# Side-chain swaps in an antibody Fv against a NifU domain protein

The target was the NIF system FeS cluster assembly NifU C-terminal domain-containing protein from Chloroflexota.

Target sequence: MKGLIEGLNSYITTYHGGAVDFVSFDGKVVKVKLGGACLGCPLSPVTLKGWVEGTIRQFFPEIEKVEAVN

Starting Fv, with VH and VL each numbered sequentially: VH: EVQLVQSGAEVKKPGESLKISCKGSGYKFEFYPTGWVRQMPGKGLEWMGDIYPYFDDITYSEKFKVQVTISADKSISTAYLQWSSLKASDTAMYYCARLTFDYFPGGTTGYHYWGQGTLVTVSS VL: DIVMTQTPLSLSVTPGQPASISCRSSQSVVDKNGNTVLHWYLQKPGQSPQLLIYKVSNRASGVPDRFSGSGSGTDFTLKISRVEAEDVGVYYCSQDLKIRATFGQGTKVEIK

Predicted structure:
């Protein structure tokens, strides 16, 4: 899980200037910290969270949800 | 199980338009970049660009960015490469390929899956 | 663009003998997280390219262990410990830093 989130962060930081940081995973809920702002306005938190969750579900289809904290 | 199936060979004349396709299956198409690679007869591989459908991010090689348009239709899991006005020098094999990411320890792992190629012949 | 330079461009090998292909990048191919995004592909006659080695030294699924990759900095090597008839084709090194790929010129490997 943590390695997957680091890969997602690498992409989003490079291409959109945002950030995705792993917080916790209890087996059902993945908690992440979404961040980053740059010149040219980053993606909305909703769009970024949807991408993070959609990608995680391809590897961990049994998760219940991804929560953004902070 | 992951497959990329490209549209069939094309024979065209200079000045005509063309749109070729690459349909991805066996994976969630919108969450992976699809790249286009040209191979001119007897020559090596040339990256043309990528599209990441979820974000609609399109990255072009500087060589190709004014020559072609890359697009995708997520609803049918299909990427496109198109020309508004073909030239004889566009005669080549065109591959699509799916870029893959390593999620531990991270980074791209190259193009793991390739389409069968679409031969485009442009002659007068 | 990052230029990838392969040597030799052509290689003729007796079956069962080793082969070695060099690849040099014009600049670093290390991403922000320290991953070296240098890969090797094989295009067999009449086929689409296939991934052999990713991130310098990792074999793709189904690739025999006679293929190995090594290198650091800007200098990389693909080795085939014992060349077999099925190994003929054109080998390409590639980098895809920032998802902007470039390929070497290719090295044609033939059996004597």
């Amino acid at each position: 899980m943590k390695g997957l989130i680091e890969g997602l962060n690498s992409y989003i930081t490079t291409y959109h200037g945002g950030a995705v940081d792993f917080v916790s995973f209890d087996g059902k809920v993945v908690k992440v910290k979404l961040g980053g702002a740059c010149l040219g306005c980053p993606l909305s938190p909703v769009t970024l969270k949807g991408w993070v969750e959609g990608t995680i579900r391809q590897f961990f289809p049994e998760i219940e949800k991804v929560e953004a904290v902070n | 199980e992951v497959q990329l199936v490209q549209s069939g060979a094309e024979v065209k004349k200079p000045g005509e338009s063309l749109k070729i396709s690459c349909k991805g299956s066996g994976y969630k198409f919108e969450f992976y970049p699809t790249g286009w690679v040209r191979q001119m007869p007897g020559k090596g591989l040339e990256w043309m660009g990528d599209i990441y459908p979820y974000f609609d991010d399109i990255t072009y090689s500087e060589k190709f960015k004014v020559q072609v348009t890359i697009s995708a239709d997520k609803s049918i899991s299909t990427a496109y490469l198109q020309w508004s006005s073909l030239k004889a020098s566009d005669t080549a094999m065109y591959y699509c390929a799916r870029l893959t990411f390593d999620y531990f320890p991270g980074g791209t792992t190259g193009y793991h899956y390739w389409g069968q190629g679409t031969l485009v012949t442009v002659s007068s | 663009d990052i230029v990838m330079t392969q040597t030799p461009l052509s290689l003729s090998v007796t079956p069962g003998q080793p082969a070695s292909i060099s690849c040099r990048s014009s600049q670093s191919v290390v991403d922000k997280n320290g991953n070296t995004v240098l890969h090797w592909y094989l295009q067999k006659p009449g086929q689409s390219p296939q991934l052999l080695i990713y991130k310098v030294s990792n074999r793709a699924s189904g690739v025999p262990d006679r293929f190995s990759g090594s290198g650091s900095g800007t200098d990389f090597t693909l080795k085939i410990s014992r060349v077999e008839a099925e190994d003929v084709g054109v080998y390409y090194c590639s980098q895809d830093l920032k998802i902007r790929a470039t390929f070497g010129q290719g090295t044609k490997v033939e059996i004597k």

Every structure and binding effect described here was predicted by computation rather than measured.

## Variant 1: VH Phe104Tyr

Phe104Tyr added a hydroxyl to a CDR-H3 ring that rested against target Gly3. The model suggested that the swap left affinity where it was, and the parent sequence stood. Tyrosine made the same contact, so the hydroxyl apparently had little to add.

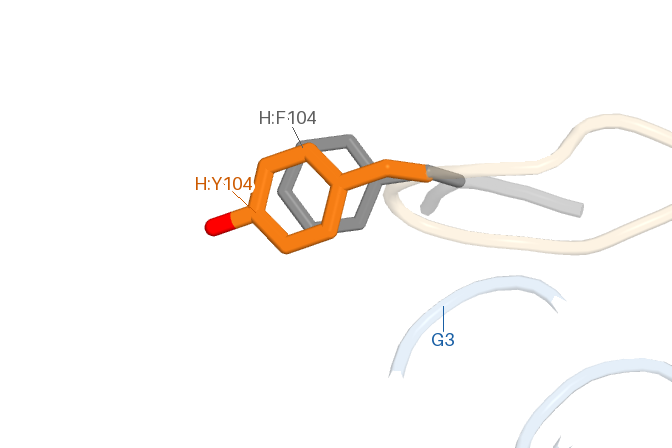
VH Phe104Tyr beside target Gly3, with the old side chain in gray, the new one in orange and the target in blue. Here and below, any dashes link polar atoms that lie close in one sampled model; the discussion ignores those that don't recur across predictions.

## Variant 2: VH Tyr52Ile

Tyr52Ile replaced a CDR-H2 tyrosine that touched target Tyr11 and Trp51 and hydrogen-bonded to the latter. Versus the parent sequence, this variant was predicted to be the weaker binder, and it was dropped. The complex could not be modelled reliably, but isoleucine has neither a ring nor a hydroxyl, and either loss could have mattered.

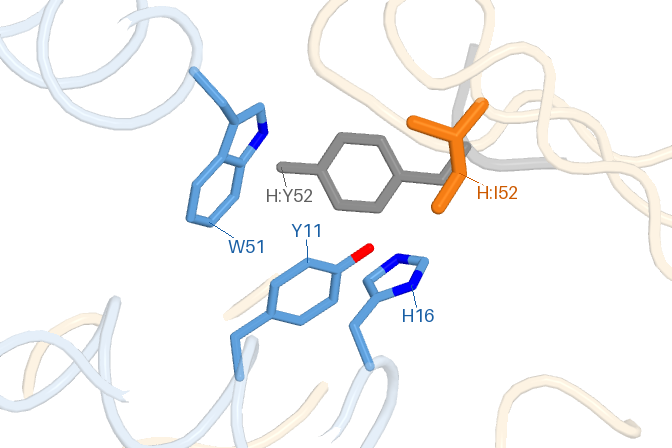
VH Tyr52Ile with target Tyr11, His16 and Trp51.

## Variant 3: VH Tyr54His

Tyr54His altered a CDR-H2 residue that lay against target Thr47, Gly50 and Trp51 and hydrogen-bonded to the backbone of Thr47 and Trp51. Introducing it was expected to leave binding intact, and the parent sequence was retained. Histidine kept the backbone bonds and the packing against Gly50 and Trp51, though VH Asp57 and Tyr103 lost hydrogen bonds elsewhere. A smaller polar ring seemed able to do much the same job.

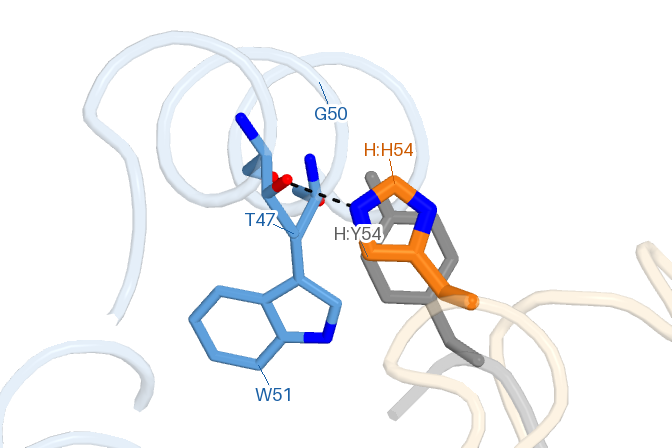
VH Tyr54His with target Thr47, Gly50 and Trp51.

## Variant 4: VH Phe31Asn

Phe31Asn put a small amide in place of the CDR-H1 ring covering target Trp51, Gly54 and Gln58. The model suggested lower affinity than before, so the swap was discarded. No dependable structure emerged. A helical glycine leaves a shallow hollow that a flat ring can fill, and asparagine was probably too short and polar to substitute.

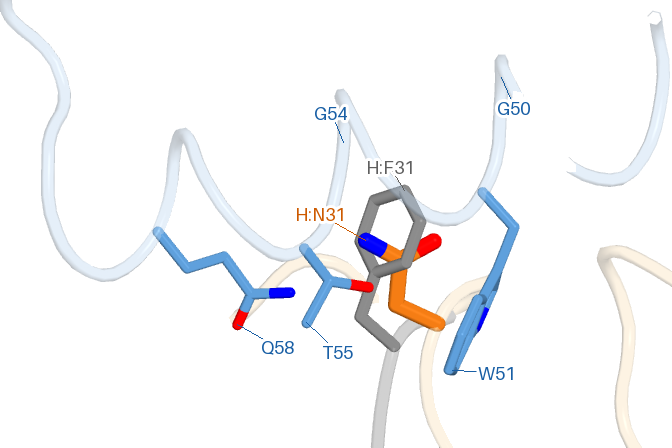
VH Phe31Asn with target Gly50, Trp51, Gly54, Thr55 and Gln58.

## Variant 5: VH Tyr54Met

Tyr54Met exchanged the ring lying on target Thr47, Gly50 and Trp51 for a flexible thioether. Against the parent sequence, the variant was computed to bind more weakly and was set aside. Its binding geometry was uncertain. Since histidine had been tolerated, the position likely needed a ring, a good hydrogen-bond donor or both, and the methionine side chain offers neither.

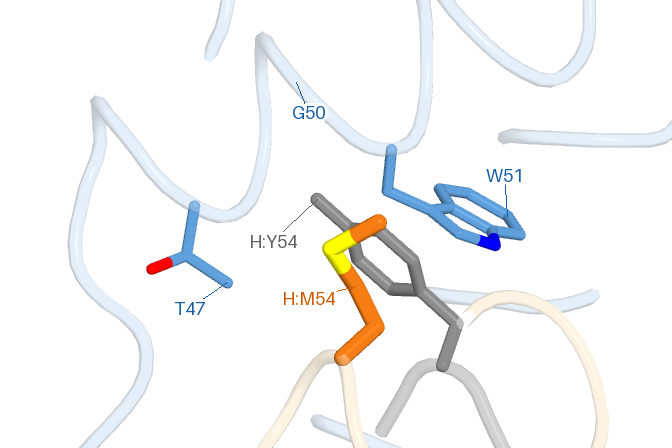
VH Tyr54Met with target Thr47, Gly50 and Trp51.

## Variant 6: VH Thr108Phe

Thr108Phe enlarged a CDR-H3 residue that had no consistent contact with the target. Introducing it was predicted to raise binding, and this variant became the parent sequence. The new ring reached target Tyr11, while VH Phe101 gained contact with target Gly7. Phenylalanine plausibly spanned a gap that threonine could not, burying more nonpolar surface against this helix.

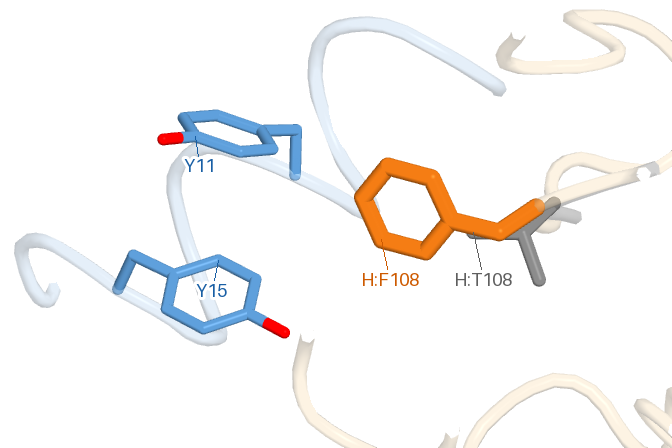
VH Thr108Phe with target Tyr11 and Tyr15.

## Variant 7: VH Tyr103Leu

Tyr103Leu removed a CDR-H3 ring that, in the new parent sequence, sat among target Leu4, Gly7, Leu8 and Phe59. The model indicated about the same affinity, and tyrosine stayed. Leucine reached only Leu4 and Phe59 of that group, which may have been the part that mattered. Shifts elsewhere, including a hydrogen bond from VH Tyr32 to target Gln58, could also have compensated.

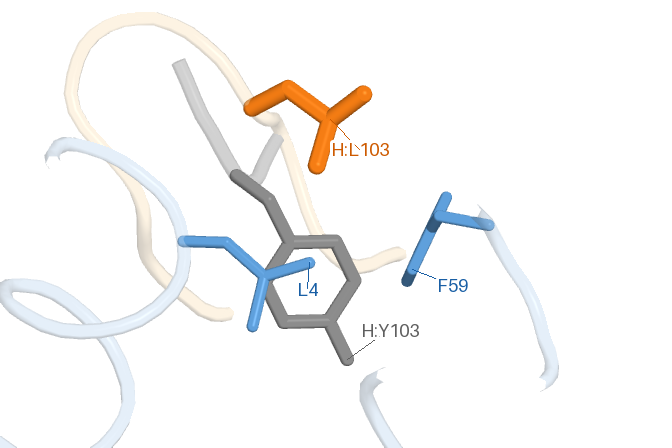
VH Tyr103Leu with target Leu4 and Phe59, the old binder superimposed on the new pose.

## Variant 8: VH Tyr52Val

Tyr52Val shortened the side chain that leaned on target Tyr11 and hydrogen-bonded to target Trp51. Versus the parent sequence, the variant was modelled as the weaker binder and was not kept. Valine still touched Tyr11, but the bond to Trp51 was gone. Nonpolar contact alone therefore seemed a poor replacement for tyrosine's reach and hydroxyl.

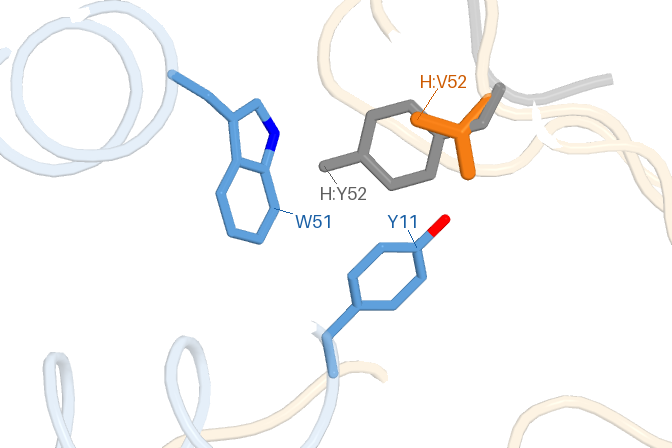
VH Tyr52Val with target Tyr11 and Trp51.

## Variant 9: VH Phe31Trp

Phe31Trp placed a larger aromatic where phenylalanine met target Trp51 and Gly54. Introducing it was expected to lower binding, so phenylalanine remained. The indole kept those contacts and extended to target Gly50, while the backbone hydrogen bond between VH Lys28 and target Gln58 disappeared. The contacts did not clearly explain the result, though the extra bulk may have fitted this shallow site less well.

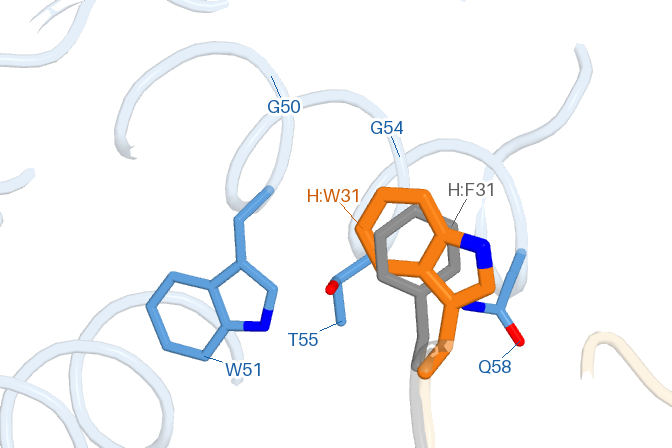
VH Phe31Trp with target Gly50, Trp51, Gly54, Thr55 and Gln58.

## Variant 10: VH Phe31Lys

Phe31Lys substituted a flexible, charged chain for the same ring over target Trp51 and Gly54. The model put affinity lower than before, and the swap was rejected. Lysine only grazed target Trp51, Gly54, Thr55 and Gln58, and VH Lys28 lost its hold on Gln58. The likely cost was the loss of a flat hydrophobic face against the helix.

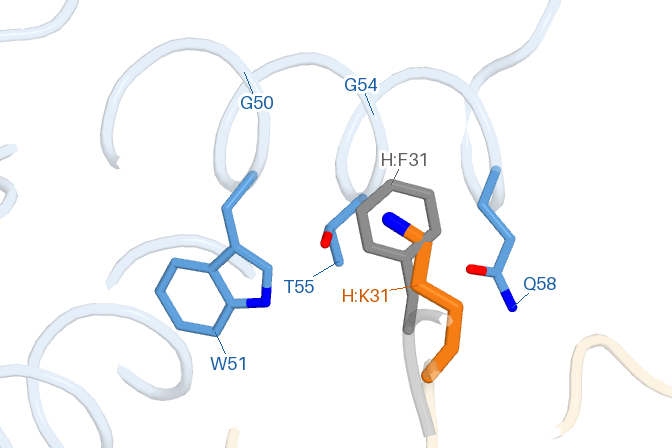
VH Phe31Lys with target Gly50, Trp51, Gly54, Thr55 and Gln58.

## Variant 11: VH Lys28Asp

Lys28Asp reversed the charge of a CDR-H1 residue that touched target Gln58 and shared a backbone hydrogen bond with it. The variant was predicted to bind about as well as the parent sequence, which stayed unchanged. Aspartate also touched and hydrogen-bonded to Gln58. With a neutral amide as the partner, the sign of the charge seemed to matter little.

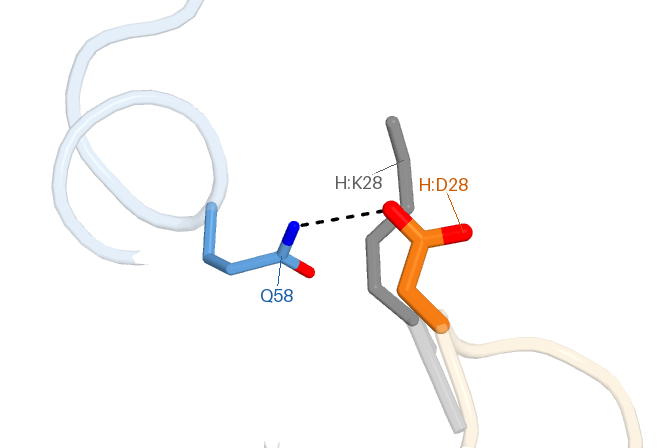
VH Lys28Asp with target Gln58.

## Variant 12: VH Phe104Ile

Phe104Ile replaced a ring that made no persistent target contact in this parent sequence. Introducing it was computed to leave binding much as it was, and it was not carried forward. Isoleucine met target Gly3 and Leu4, but VH Phe55 and Phe101 lost contact with target Tyr11 and Gly7, respectively. Gains and losses may have cancelled, or the position may simply have contributed little.

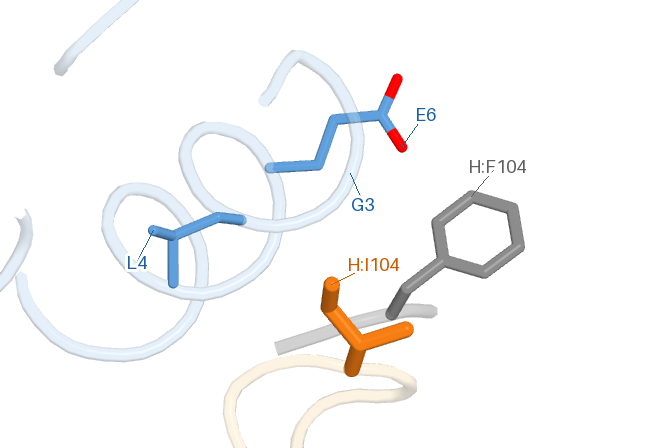
VH Phe104Ile with target Gly3, Leu4 and Glu6.

## Variant 13: VH Phe31Pro

Phe31Pro traded the aromatic contact with target Trp51 and Gly54 for a compact ring that constrains the backbone. The model suggested reduced affinity, and the parent sequence stood. Proline merely brushed target Thr55 and Gln58. It apparently lacked the reach to cover phenylalanine's patch, and may also have altered the shape of CDR-H1.

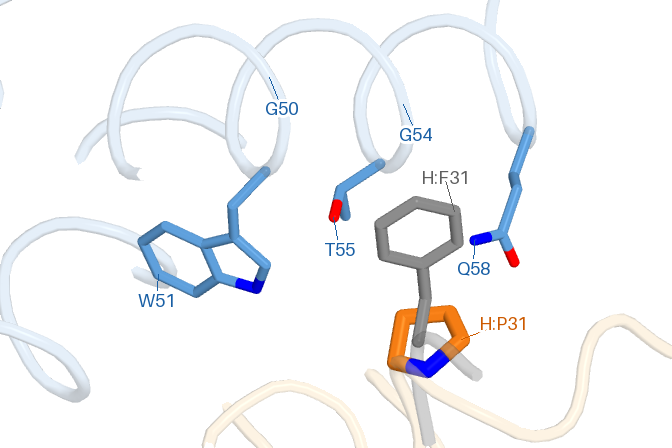
VH Phe31Pro with target Gly50, Trp51, Gly54, Thr55 and Gln58.

## Variant 14: VH Phe55Met

Phe55Met changed a CDR-H2 residue nestled among target Tyr11, Ile12, His16, Leu43 and Trp51. Versus the parent sequence, the variant was expected to be the weaker binder, and it went no further. Methionine held on to Tyr11, Leu43 and Trp51 but lost Ile12 and His16. Although hydrophobic, its slender chain probably filled the pocket less completely than a broad, rigid ring.

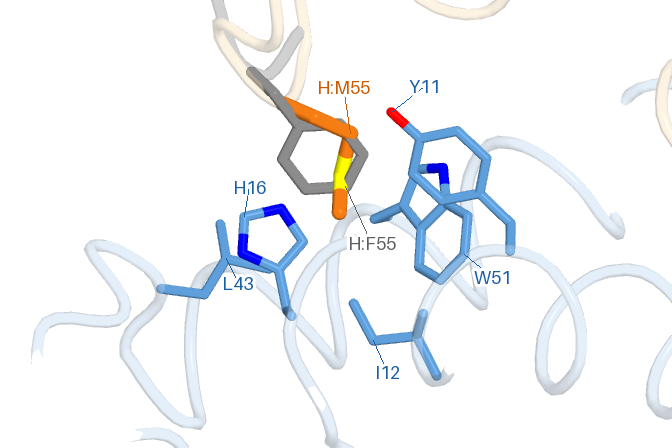
VH Phe55Met with target Tyr11, Ile12, His16, Leu43 and Trp51.

## Variant 15: VH Tyr52Ile

Tyr52Ile came up again, now alongside VH Phe108, replacing the tyrosine that touched target Tyr11 and hydrogen-bonded to target Trp51. Introducing it was predicted to lower binding here too, and tyrosine was retained. Once more there was no trustworthy structure to inspect. Taken with valine, the result suggested that short, branched aliphatic residues could not bridge these target aromatics.

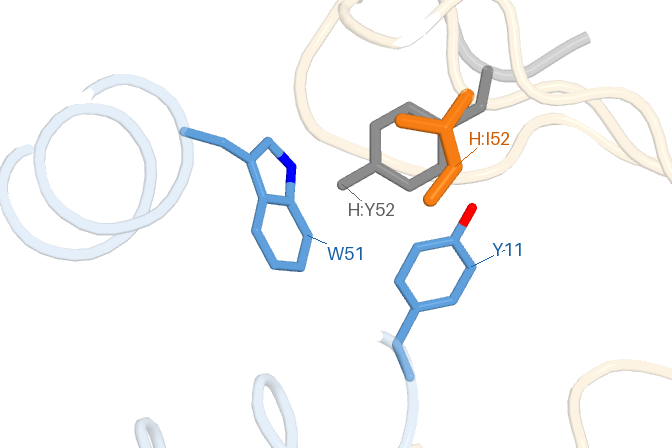
VH Tyr52Ile with target Tyr11 and Trp51.

## Variant 16: VH Pro33His

Pro33His replaced a CDR-H1 proline that did not consistently reach the target. The model suggested far higher affinity than before, and the variant became the parent sequence. Histidine lay against target Tyr11 and hydrogen-bonded to it. Other contacts shifted: VH Tyr103 gained contact with Tyr11, VH Phe55 exchanged Tyr11 for target Thr47, and VH Tyr32 hydrogen-bonded to target Gln58.

An imidazole can offer a tyrosine both a flat surface and a polar partner, which probably explained much of the gain. Removing proline may also have let the backbone settle differently.

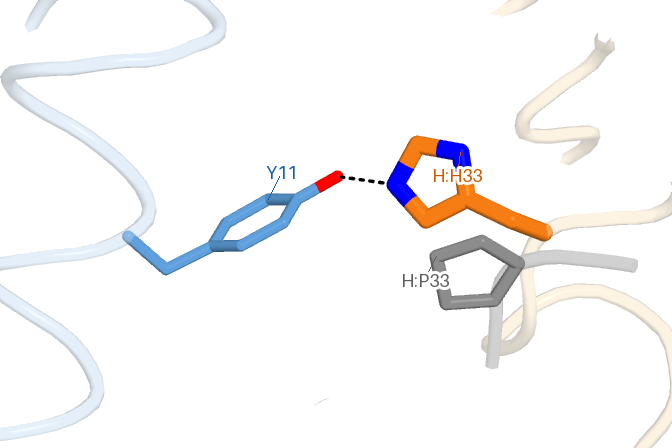
VH Pro33His with target Tyr11.

## Variant 17: VH Pro105Thr

Pro105Thr changed a CDR-H3 proline that had no stable contact with the target. Versus the parent sequence, this variant was predicted to be the stronger binder, and the swap was kept. Threonine made no lasting contact either, so direct interactions did not explain the gain. One possibility is that a less constrained loop positioned the neighbouring aromatics better.

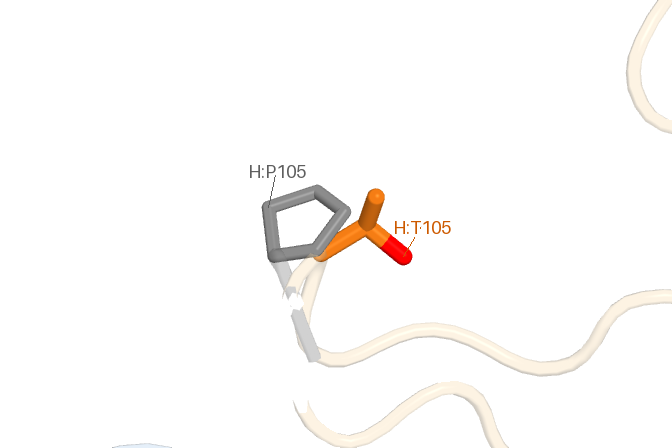
VH Pro105Thr, with no target residue near enough to be drawn.

## The final design and what the target wants

The best design overall was variant 17, carrying VH Thr108Phe + Pro33His + Pro105Thr. It was predicted to bind far better than the starting Fv, and its interface was modelled with confidence.

Final Fv: VH: EVQLVQSGAEVKKPGESLKISCKGSGYKFEFYHTGWVRQMPGKGLEWMGDIYPYFDDITYSEKFKVQVTISADKSISTAYLQWSSLKASDTAMYYCARLTFDYFTGGFTGYHYWGQGTLVTVSS VL: DIVMTQTPLSLSVTPGQPASISCRSSQSVVDKNGNTVLHWYLQKPGQSPQLLIYKVSNRASGVPDRFSGSGSGTDFTLKISRVEAEDVGVYYCSQDLKIRATFGQGTKVEIK

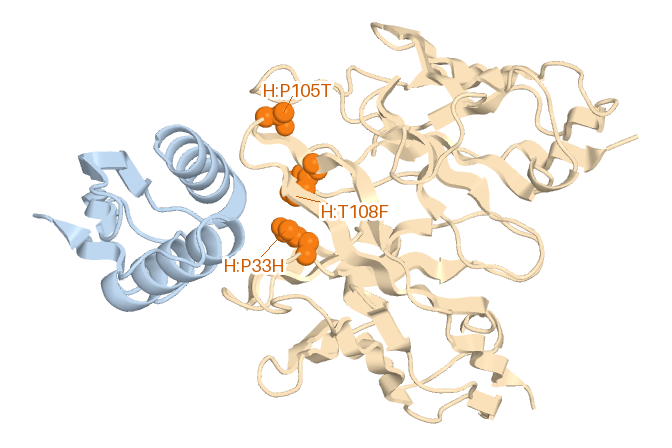
The whole final complex, with the target in pale blue, the binder in pale orange and the side chains that differ from the start as orange spheres.

The predictions favored a largely aromatic VH surface gathered around target Tyr11 and Trp51. In CDR-H1, that meant histidine at 33 to touch and hydrogen-bond to target Tyr11, and phenylalanine at 31 to cover target Trp51 and Gly54. In CDR-H2, they favored tyrosine at 52 to bridge target Tyr11 and Trp51, a hydrogen-bonding ring such as tyrosine or histidine at 54 against the helix backbone, and phenylalanine at 55 beside target Ile12, His16 and Trp51.

In CDR-H3, the models preferred threonine to proline at 105 and phenylalanine to threonine at 108, where the ring first met target Tyr11 but lay against target Tyr15 in the final complex. VH 103 and 104, near target Leu4 and Phe59, accepted the other bulky, mostly hydrophobic residues tried, and VH 28 tolerated either charge. VL Lys32, Asn33 and Ile99 met target Thr14, Ser10 and Tyr15, respectively, but no swap tested their importance.

The predictions argued against aliphatic replacements for the rings at VH 52, 54 and 55, and against a smaller, charged or bulkier residue at VH 31. At these positions, they favored a ring of the right size and hydrogen-bonding character over hydrophobicity alone.